Substitutions in an antibody Fv against molybdopterin synthase

The target was the molybdopterin synthase catalytic subunit from Chlorobiaceae: MISAHITIDRIDSWEFDMAASGSLGAELRFNGIVRDMEAGNRIGALHYEHYEGMAEQELRRIAGMAVERFSLEALHCVHRVGSIPVGESAVVVLVRSKHRGESLQALAWFMDELKQVVPIWKVGSSPA

The starting binder was this antibody Fv: VH: QITLKESGPTLVKPTQTLTLTCTFSGFSLTGPDDGVSWIRQPPGKALEWLASINGWDLEFYNPSLKSRLTVTKDTSKNQVVLTMTNMDPVDTATYYCARSDDGLIDYWGQGTLVTVSS VL: DIQMTQSPSSLSTSVGDRVTITCRASQDIFAKLAWYQQKPGKAPKLLIYDARSRASGVASRFSGSGSGTDFTFTISSLQPEDVATYFCQQFRKRPFTFGQGTKLEIK

Predicted starting complex, target first:
Amino acid sequence: MISAHITIDRIDSWEFDMAASGSLGAELRFNGIVRDMEAGNRIGALHYEHYEGMAEQELRRIAGMAVERFSLEALHCVHRVGSIPVGESAVVVLVRSKHRGESLQALAWFMDELKQVVPIWKVGSSPA
Amino acid sequence: QITLKESGPTLVKPTQTLTLTCTFSGFSLTGPDDGVSWIRQPPGKALEWLASINGWDLEFYNPSLKSRLTVTKDTSKNQVVLTMTNMDPVDTATYYCARSDDGLIDYWGQGTLVTVSS
Amino acid sequence: DIQMTQSPSSLSTSVGDRVTITCRASQDIFAKLAWYQQKPGKAPKLLIYDARSRASGVASRFSGSGSGTDFTFTISSLQPEDVATYFCQQFRKRPFTFGQGTKLEIK
């Protein structure tokens, strides 16, 4: 099971629509939080743009690859775009698997793949 | 204050293995975006990215050199170690370690010149 | 691999002049481009990141622009301490790659 979303809305408490499963041994939720320092500058917010349509398609594609590669039950992802204040989540990923090892490895692989292929990028920052 | 410093041999014979240590301070390797990169610069030539390691122990290598490179870390000592096998005179360069933040290299060590010669 | 082509390879100009250096990526790197200054015998220093943002402590005479494949670095009024080699670097996709550099000199 996979899902991928892009939104301008706050995602810190995003709830994914998930089916119950008795075979789950692990569920891992990751928040990629905007930090207050960038290249030595203290910032208050980051500004993200994306290639509309393609960014969501690529997120969905690598989510599917992660499920296959790591034998996951599910991977769900939402990425925020627009102006994101420090302390708020830019991305939330939820991974489900039988054992914790698959979820840990998949999260690491997925986050790296997201940065390598998904057309979401920073266009600037606001000062603190 | 963020600092990085390279240490290791400055002269290596052809076919030997180079081992360089990066000792850093002022930051920690804790997440997937926090990393240390190794970059080299042959005299008078362009910079070349060699390898990176992040806080989640993901290791990344330049594909052209992957068979010769290993990067490891010891977070208790704030150290990252680069190993490069089968050194050749064309590998003569200044070797840098640097902090990476989400792929961006923002702080560099002073560099160490490694000469590969008989 | 993403090839970075930098132009010109060298430039000689006068104090106070406007300096422009260009960098072209072989494929779309969005805004994931950095500019570095390297003085002889020294490590590179980050000047511009994300194509347009100045790193902390970098003088306002340094600026960057562009997105996609075509990028420009500008020194609005050249100062004597700006004599250096300047490099662009993409950080969109591994392997991360650098331009060959532009050596800037004062007449």

The site spanned a helix (Leu107 to Val117), the following loop and strand (Val118 to Gly124), and a loop carrying Arg35 and Glu38 to Asn41. Binder residues are marked VH or VL, and unmarked residues belong to the target. Numbering is sequential along each chain. All structures and effects on binding were computed, and none has been tested experimentally.

The first mutant combined VL Tyr49Trp and VL Arg54His. The framework tyrosine had lain against Glu38 and Ala39 and hydrogen-bonded to Glu38 and Asn41, while the arginine's backbone bonded to Asn41. The pair was predicted to render the binder far less potent than the starting design. No reliable pose emerged, so the cause was unclear.

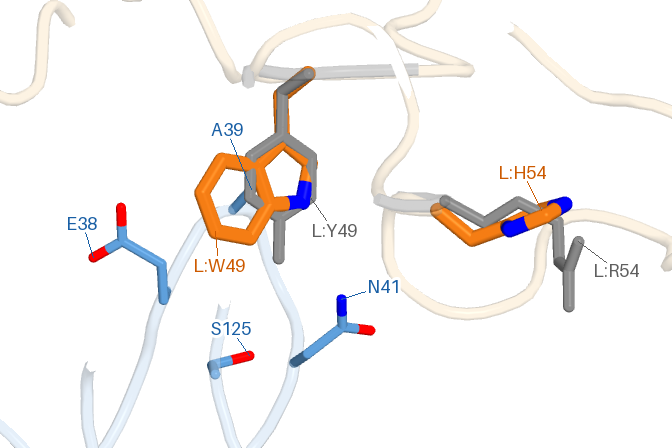
VL Tyr49Trp and VL Arg54His near Glu38, Ala39 and Asn41, with old side chains gray, new ones orange and target residues blue. In every panel, a dashed line is a polar contact in that particular model; the text goes by what most predictions agree on, which may be fewer bonds.

Next came VL Arg52Leu with VL Ser56Tyr. The arginine had bonded to the Val123 backbone, and the serine to Ala39, Gly40 and Asn41. Predicted binding was essentially unaffected, and the starting design remained the running best. Leucine only grazed Val123, while tyrosine lost the Gly40 bond but kept those made through its own backbone, which may explain the tolerance.

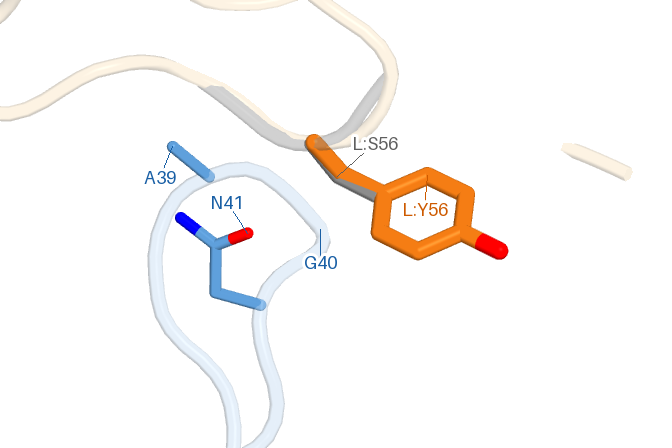
VL Ser56Tyr beside Ala39, Gly40 and Asn41.

VH Asp106Leu and VL Ala31Met replaced an aspartate that had skimmed Ala39 and an alanine that scarcely reached Trp121 and Lys122. Computed binding went up, and this mutant became the running best. Leucine settled against Ala39, and methionine against Trp121 and Val123. Together these hydrophobic contacts apparently outweighed the loss of salt bridges from VH Asp101 to Arg35 and VH Asp102 to Lys115.

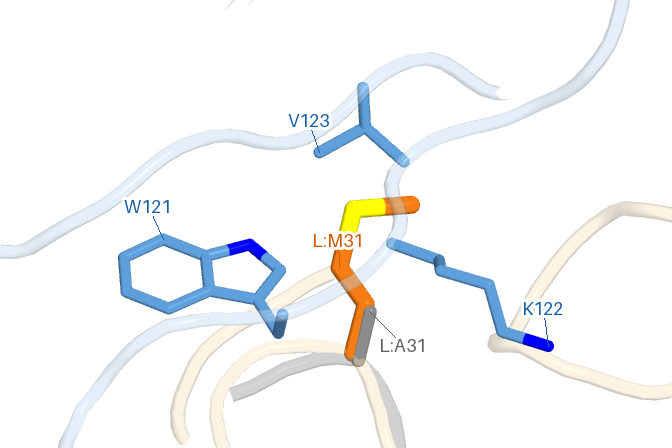
VL Ala31Met beside Trp121, Lys122 and Val123.

VH Asp102Tyr was paired with VL Lys32Phe. The aspartate had rested against Lys115, and the lysine had brushed Lys115, Ile120 and Trp121. These substitutions lowered predicted binding sharply. The complex could not be modeled with confidence, so crowding of Lys115 by the new rings was only a possibility.

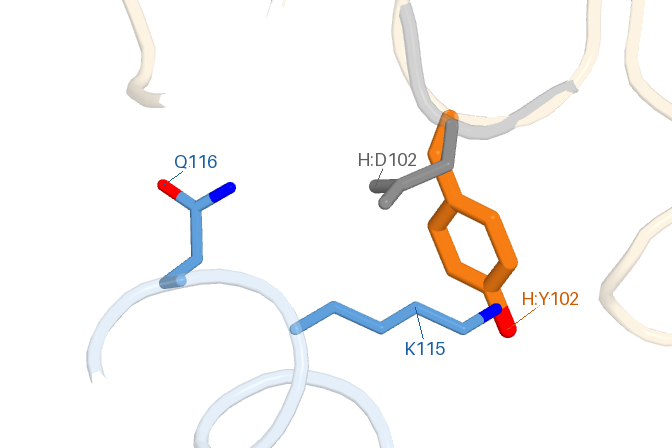
VH Asp102Tyr laid onto the earlier design's pose, near Lys115 and Gln116.

VH Asp33Gln and VL Arg94Thr both faced the helix. The aspartate had formed a salt bridge with Lys115, and the arginine had formed one with Asp112 while also contacting Gln116. The mutant was expected to be much less potent than the running best. Its pose was uncertain, but neutral side chains could not have preserved either charge pair.

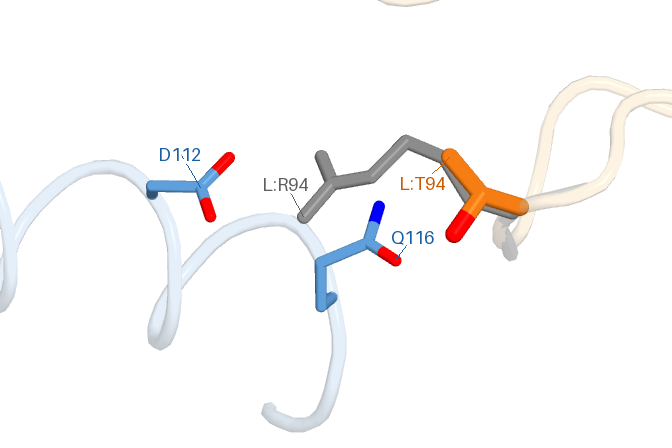
VL Arg94Thr laid onto the earlier design's pose, near Asp112 and Gln116.

VL Arg52Leu was then examined with VL Arg54Tyr. The first arginine had bonded to the Val123 backbone, and the second through its own backbone to Asn41. Modeled binding was about the same, and neither substitution was kept. Leucine again made little contact, and tyrosine preserved the Asn41 bond, although VL Ser56 lost its own. Neither arginine side chain seemed essential.

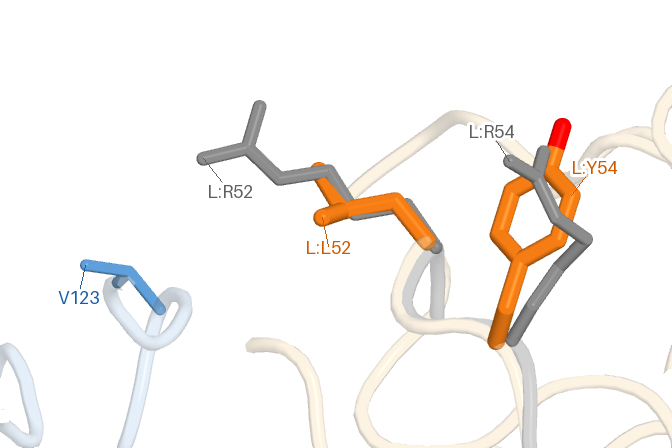
VL Arg54Tyr and VL Arg52Leu, shown with Val123.

VH Phe60Tyr and VH Tyr107Asn changed a ring lying on Asp112 and another just reaching Ala39 and Gly40. Predicted binding was far down against the running best. The new tyrosine hydrogen-bonded to Asp112, but the asparagine made no lasting contact and VH Trp56 lost its packing on Met111. The added bond probably could not repay the lost packing.

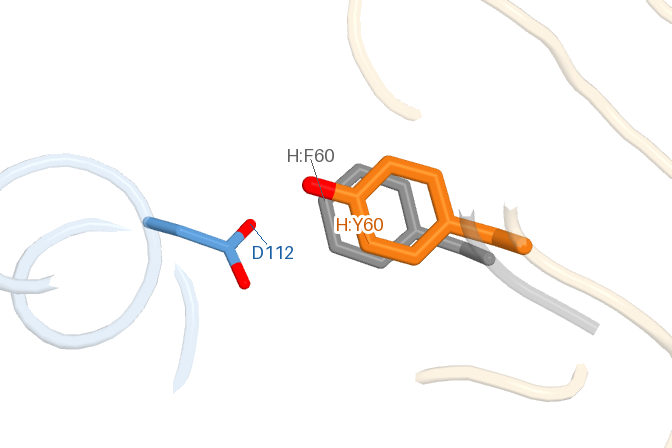
VH Phe60Tyr beside Asp112.

VL Arg52Ser and VL Arg92Asp replaced arginines that had bonded to the target's backbone, the first at Val123 and the second at Lys115, Gln116 and Val117. The pair greatly lowered computed binding and left no dependable pose. Since VL position 52 had tolerated leucine, suspicion fell on the aspartate, whose side chain cannot donate hydrogen bonds to the carbonyls at a helix end.

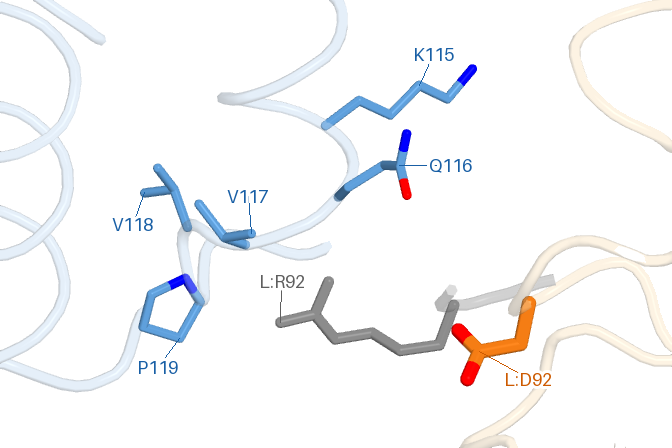
VL Arg92Asp near the target stretch from Lys115 to Pro119.

In VH Ile105Leu with VL Phe96Tyr, the isoleucine had made no consistent target contact and the phenylalanine had only brushed Gln116. The binder was predicted to become more potent, and both substitutions were carried forward. Tyrosine hydrogen-bonded to Gln116, while leucine still found no stable partner. The added hydroxyl was a plausible reason, although an indirect effect of the leucine could not be excluded.

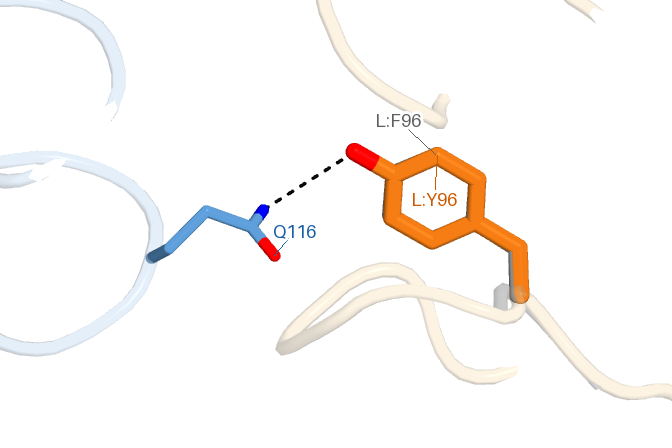
VL Phe96Tyr beside Gln116.

VH Phe60Ile and VL Phe30Trp were examined next. The VH ring had contacted Asp112, and the VL ring Pro119 and Trp121. Predicted binding was diminished. Tryptophan additionally reached Tyr51, Val117 and Val118, but isoleucine let go of Asp112, and VL Arg92 lost its bonds to Lys115 and Gln116. VH Leu58 also shifted from Ala108 to Asp112, suggesting that the broader contact came with a poorer overall fit.

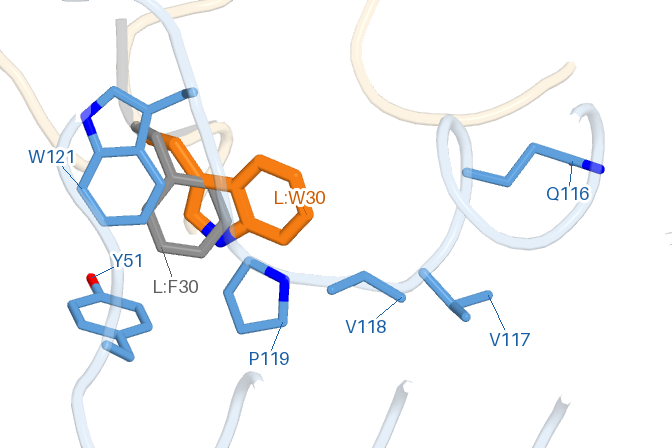
VL Phe30Trp among Tyr51, Val117, Val118, Pro119 and Trp121.

VH Asp33Thr and VH Trp56Glu changed the salt-bridge partner of Lys115 and a tryptophan nestled against target Phe30, Leu107, Ala108 and Met111. Modeled binding fell far below the running best. No trustworthy pose was found, but glutamate would likely suit that hydrophobic patch poorly, and threonine offered Lys115 no charge.

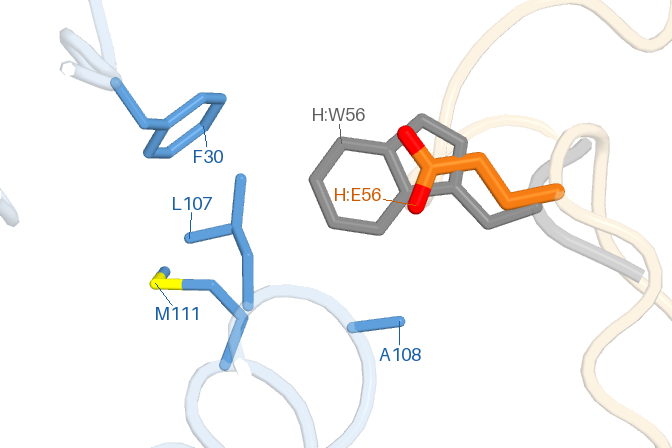
VH Trp56Glu laid onto the earlier design's pose, near target Phe30, Leu107, Ala108 and Met111.

VL Phe30Arg came with VL Arg94Tyr. The phenylalanine had covered Pro119 and Trp121, and the arginine had engaged Asp112 and Gln116. The substitutions lowered predicted binding steeply, leaving the pose unresolved. Placing a charge by a nonpolar surface and removing one from a salt bridge could both have contributed.

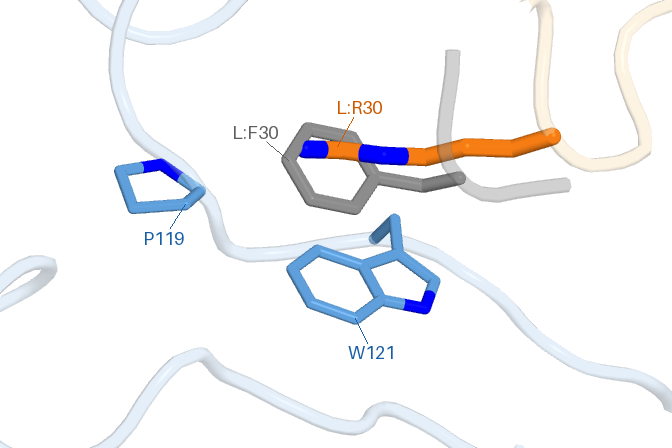
VL Phe30Arg near Pro119 and Trp121.

VL Phe30Tyr and VL Tyr49Trp altered the ring on Pro119 and Trp121 and the ring by Glu38 and Ala39. They were expected to render the binder far less potent. There was no convincing pose to interpret, though the same result in both mutants carrying VL Trp49 hinted that its larger ring fitted badly.

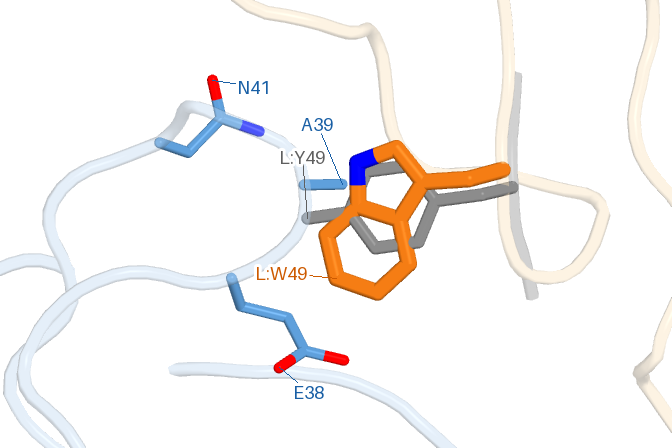
VL Tyr49Trp near Glu38, Ala39 and Asn41.

VH Pro32Phe was examined with VL Phe30Leu. The proline had hardly reached Lys115, while the VL phenylalanine lay on Pro119 and Trp121. Predicted binding was enhanced, making this the running best. VH Phe32 spread over Met111, Asp112 and Lys115. VL Leu30 kept the old contacts and added Tyr51, which also gained a hydrogen bond from VL Asp28. Closer packing at either position may have been responsible.

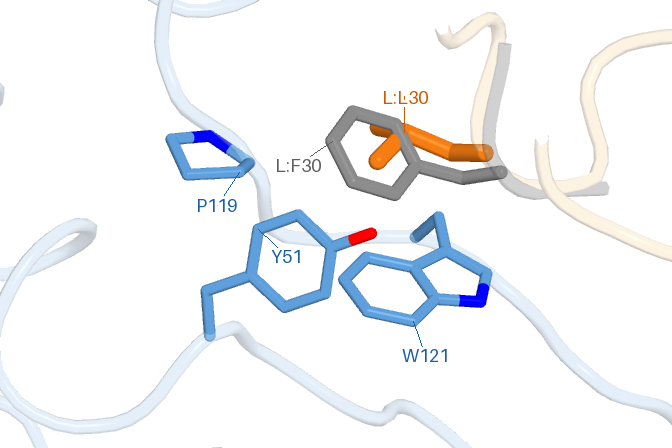
VL Phe30Leu beside Tyr51, Pro119 and Trp121.

VH Leu58Ile and VL Arg94Glu replaced a leucine on Ala108 and the arginine contacting Asp112 and Gln116. Computed binding went far down. The Ala108 and Gln116 contacts survived, but glutamate now faced the like charge of Asp112. Repulsion may have unsettled the fit along the helix, where VH Asp33 lost its bridge to Lys115 and VH Trp56 its contact with Met111.

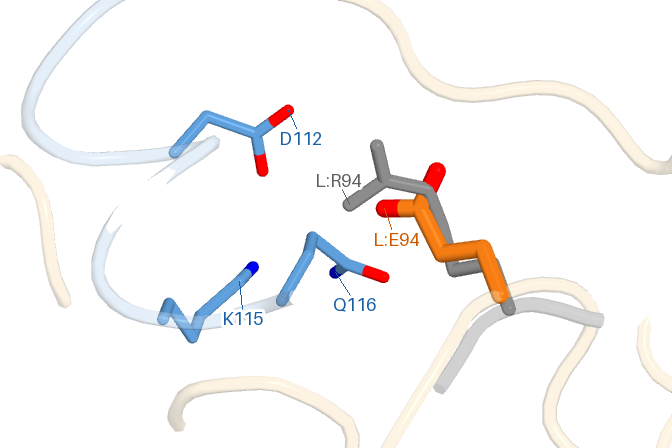
VL Arg94Glu near Asp112, Lys115 and Gln116.

VH Asp102Tyr was next paired with VL Tyr49Val. The aspartate had leaned on Lys115, and the tyrosine had bonded to Glu38 while covering it and Ala39. The pair lowered modeled binding greatly. VH Tyr102 gained hydrogen bonds to Asp112, but valine reached only Ala39. The VL Asp50 bridge to Lys122 and the VL Tyr96 bond to Gln116 also vanished, and these losses probably outweighed the gains.

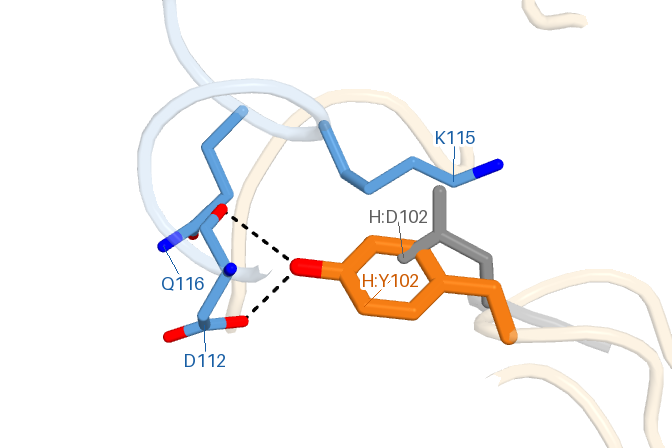
VH Asp102Tyr near Asp112, Lys115 and Gln116.

VH Phe32Leu and VL Leu30Ile changed the ring on Met111, Asp112 and Lys115 and the leucine on Tyr51, Pro119 and Trp121. The mutant was predicted to be far less potent than the running best. VH Leu32 retained only Met111 and VL Ile30 only Trp121, and VL Asp28 lost its bond to Tyr51. Side-chain shape seemed to matter beyond hydrophobicity alone.

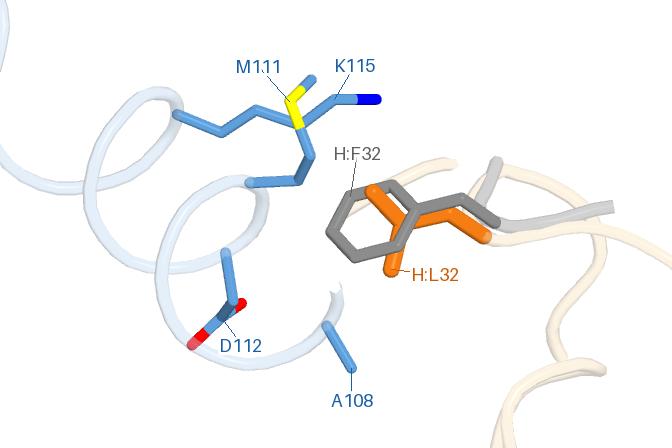
VH Phe32Leu near Ala108, Met111, Asp112 and Lys115.

The best design overall carried VH Pro32Phe, Ile105Leu and Asp106Leu with VL Phe30Leu, Ala31Met and Phe96Tyr. It had a confidently modeled interface and was predicted to bind far better than the start.

Its sequence was: VH: QITLKESGPTLVKPTQTLTLTCTFSGFSLTGFDDGVSWIRQPPGKALEWLASINGWDLEFYNPSLKSRLTVTKDTSKNQVVLTMTNMDPVDTATYYCARSDDGLLLYWGQGTLVTVSS VL: DIQMTQSPSSLSTSVGDRVTITCRASQDILMKLAWYQQKPGKAPKLLIYDARSRASGVASRFSGSGSGTDFTFTISSLQPEDVATYFCQQFRKRPYTFGQGTKLEIK

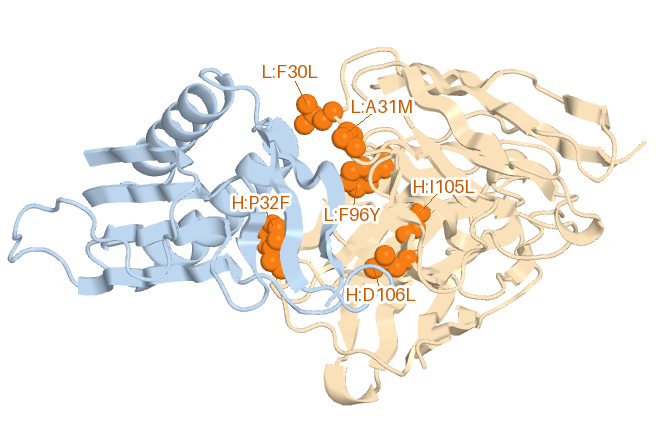
The final complex, with the target pale blue, the binder pale orange and side chains that differ from the start as orange spheres.

Because substitutions came in pairs, preferences at single positions remained inferences. The predictions favored well-fitted hydrophobic side chains: phenylalanine at VH 32 and tryptophan at VH 56 against the helix, leucine at VH 106 on Ala39, and leucine at VL 30 with methionine at VL 31 around Trp121. They also favored opposite charges across the interface, with VH Asp33 facing Lys115 and VL Arg94 facing Asp112. The preferred hydrogen-bond donors were VL Arg92 at the helix end, VL Tyr49 at Glu38 and VL Tyr96 at Gln116.

VL positions 52, 54 and 56 tolerated some change without predicted gain. The predictions disfavored mutants that put acids at VH 56, VL 92 or VL 94, placed tyrosine at VH 102, or replaced VH Asp33, VH Phe60, VL Tyr49 or VL Arg94. Overall, they favored filling out marginal contacts while leaving those anchoring residues in place.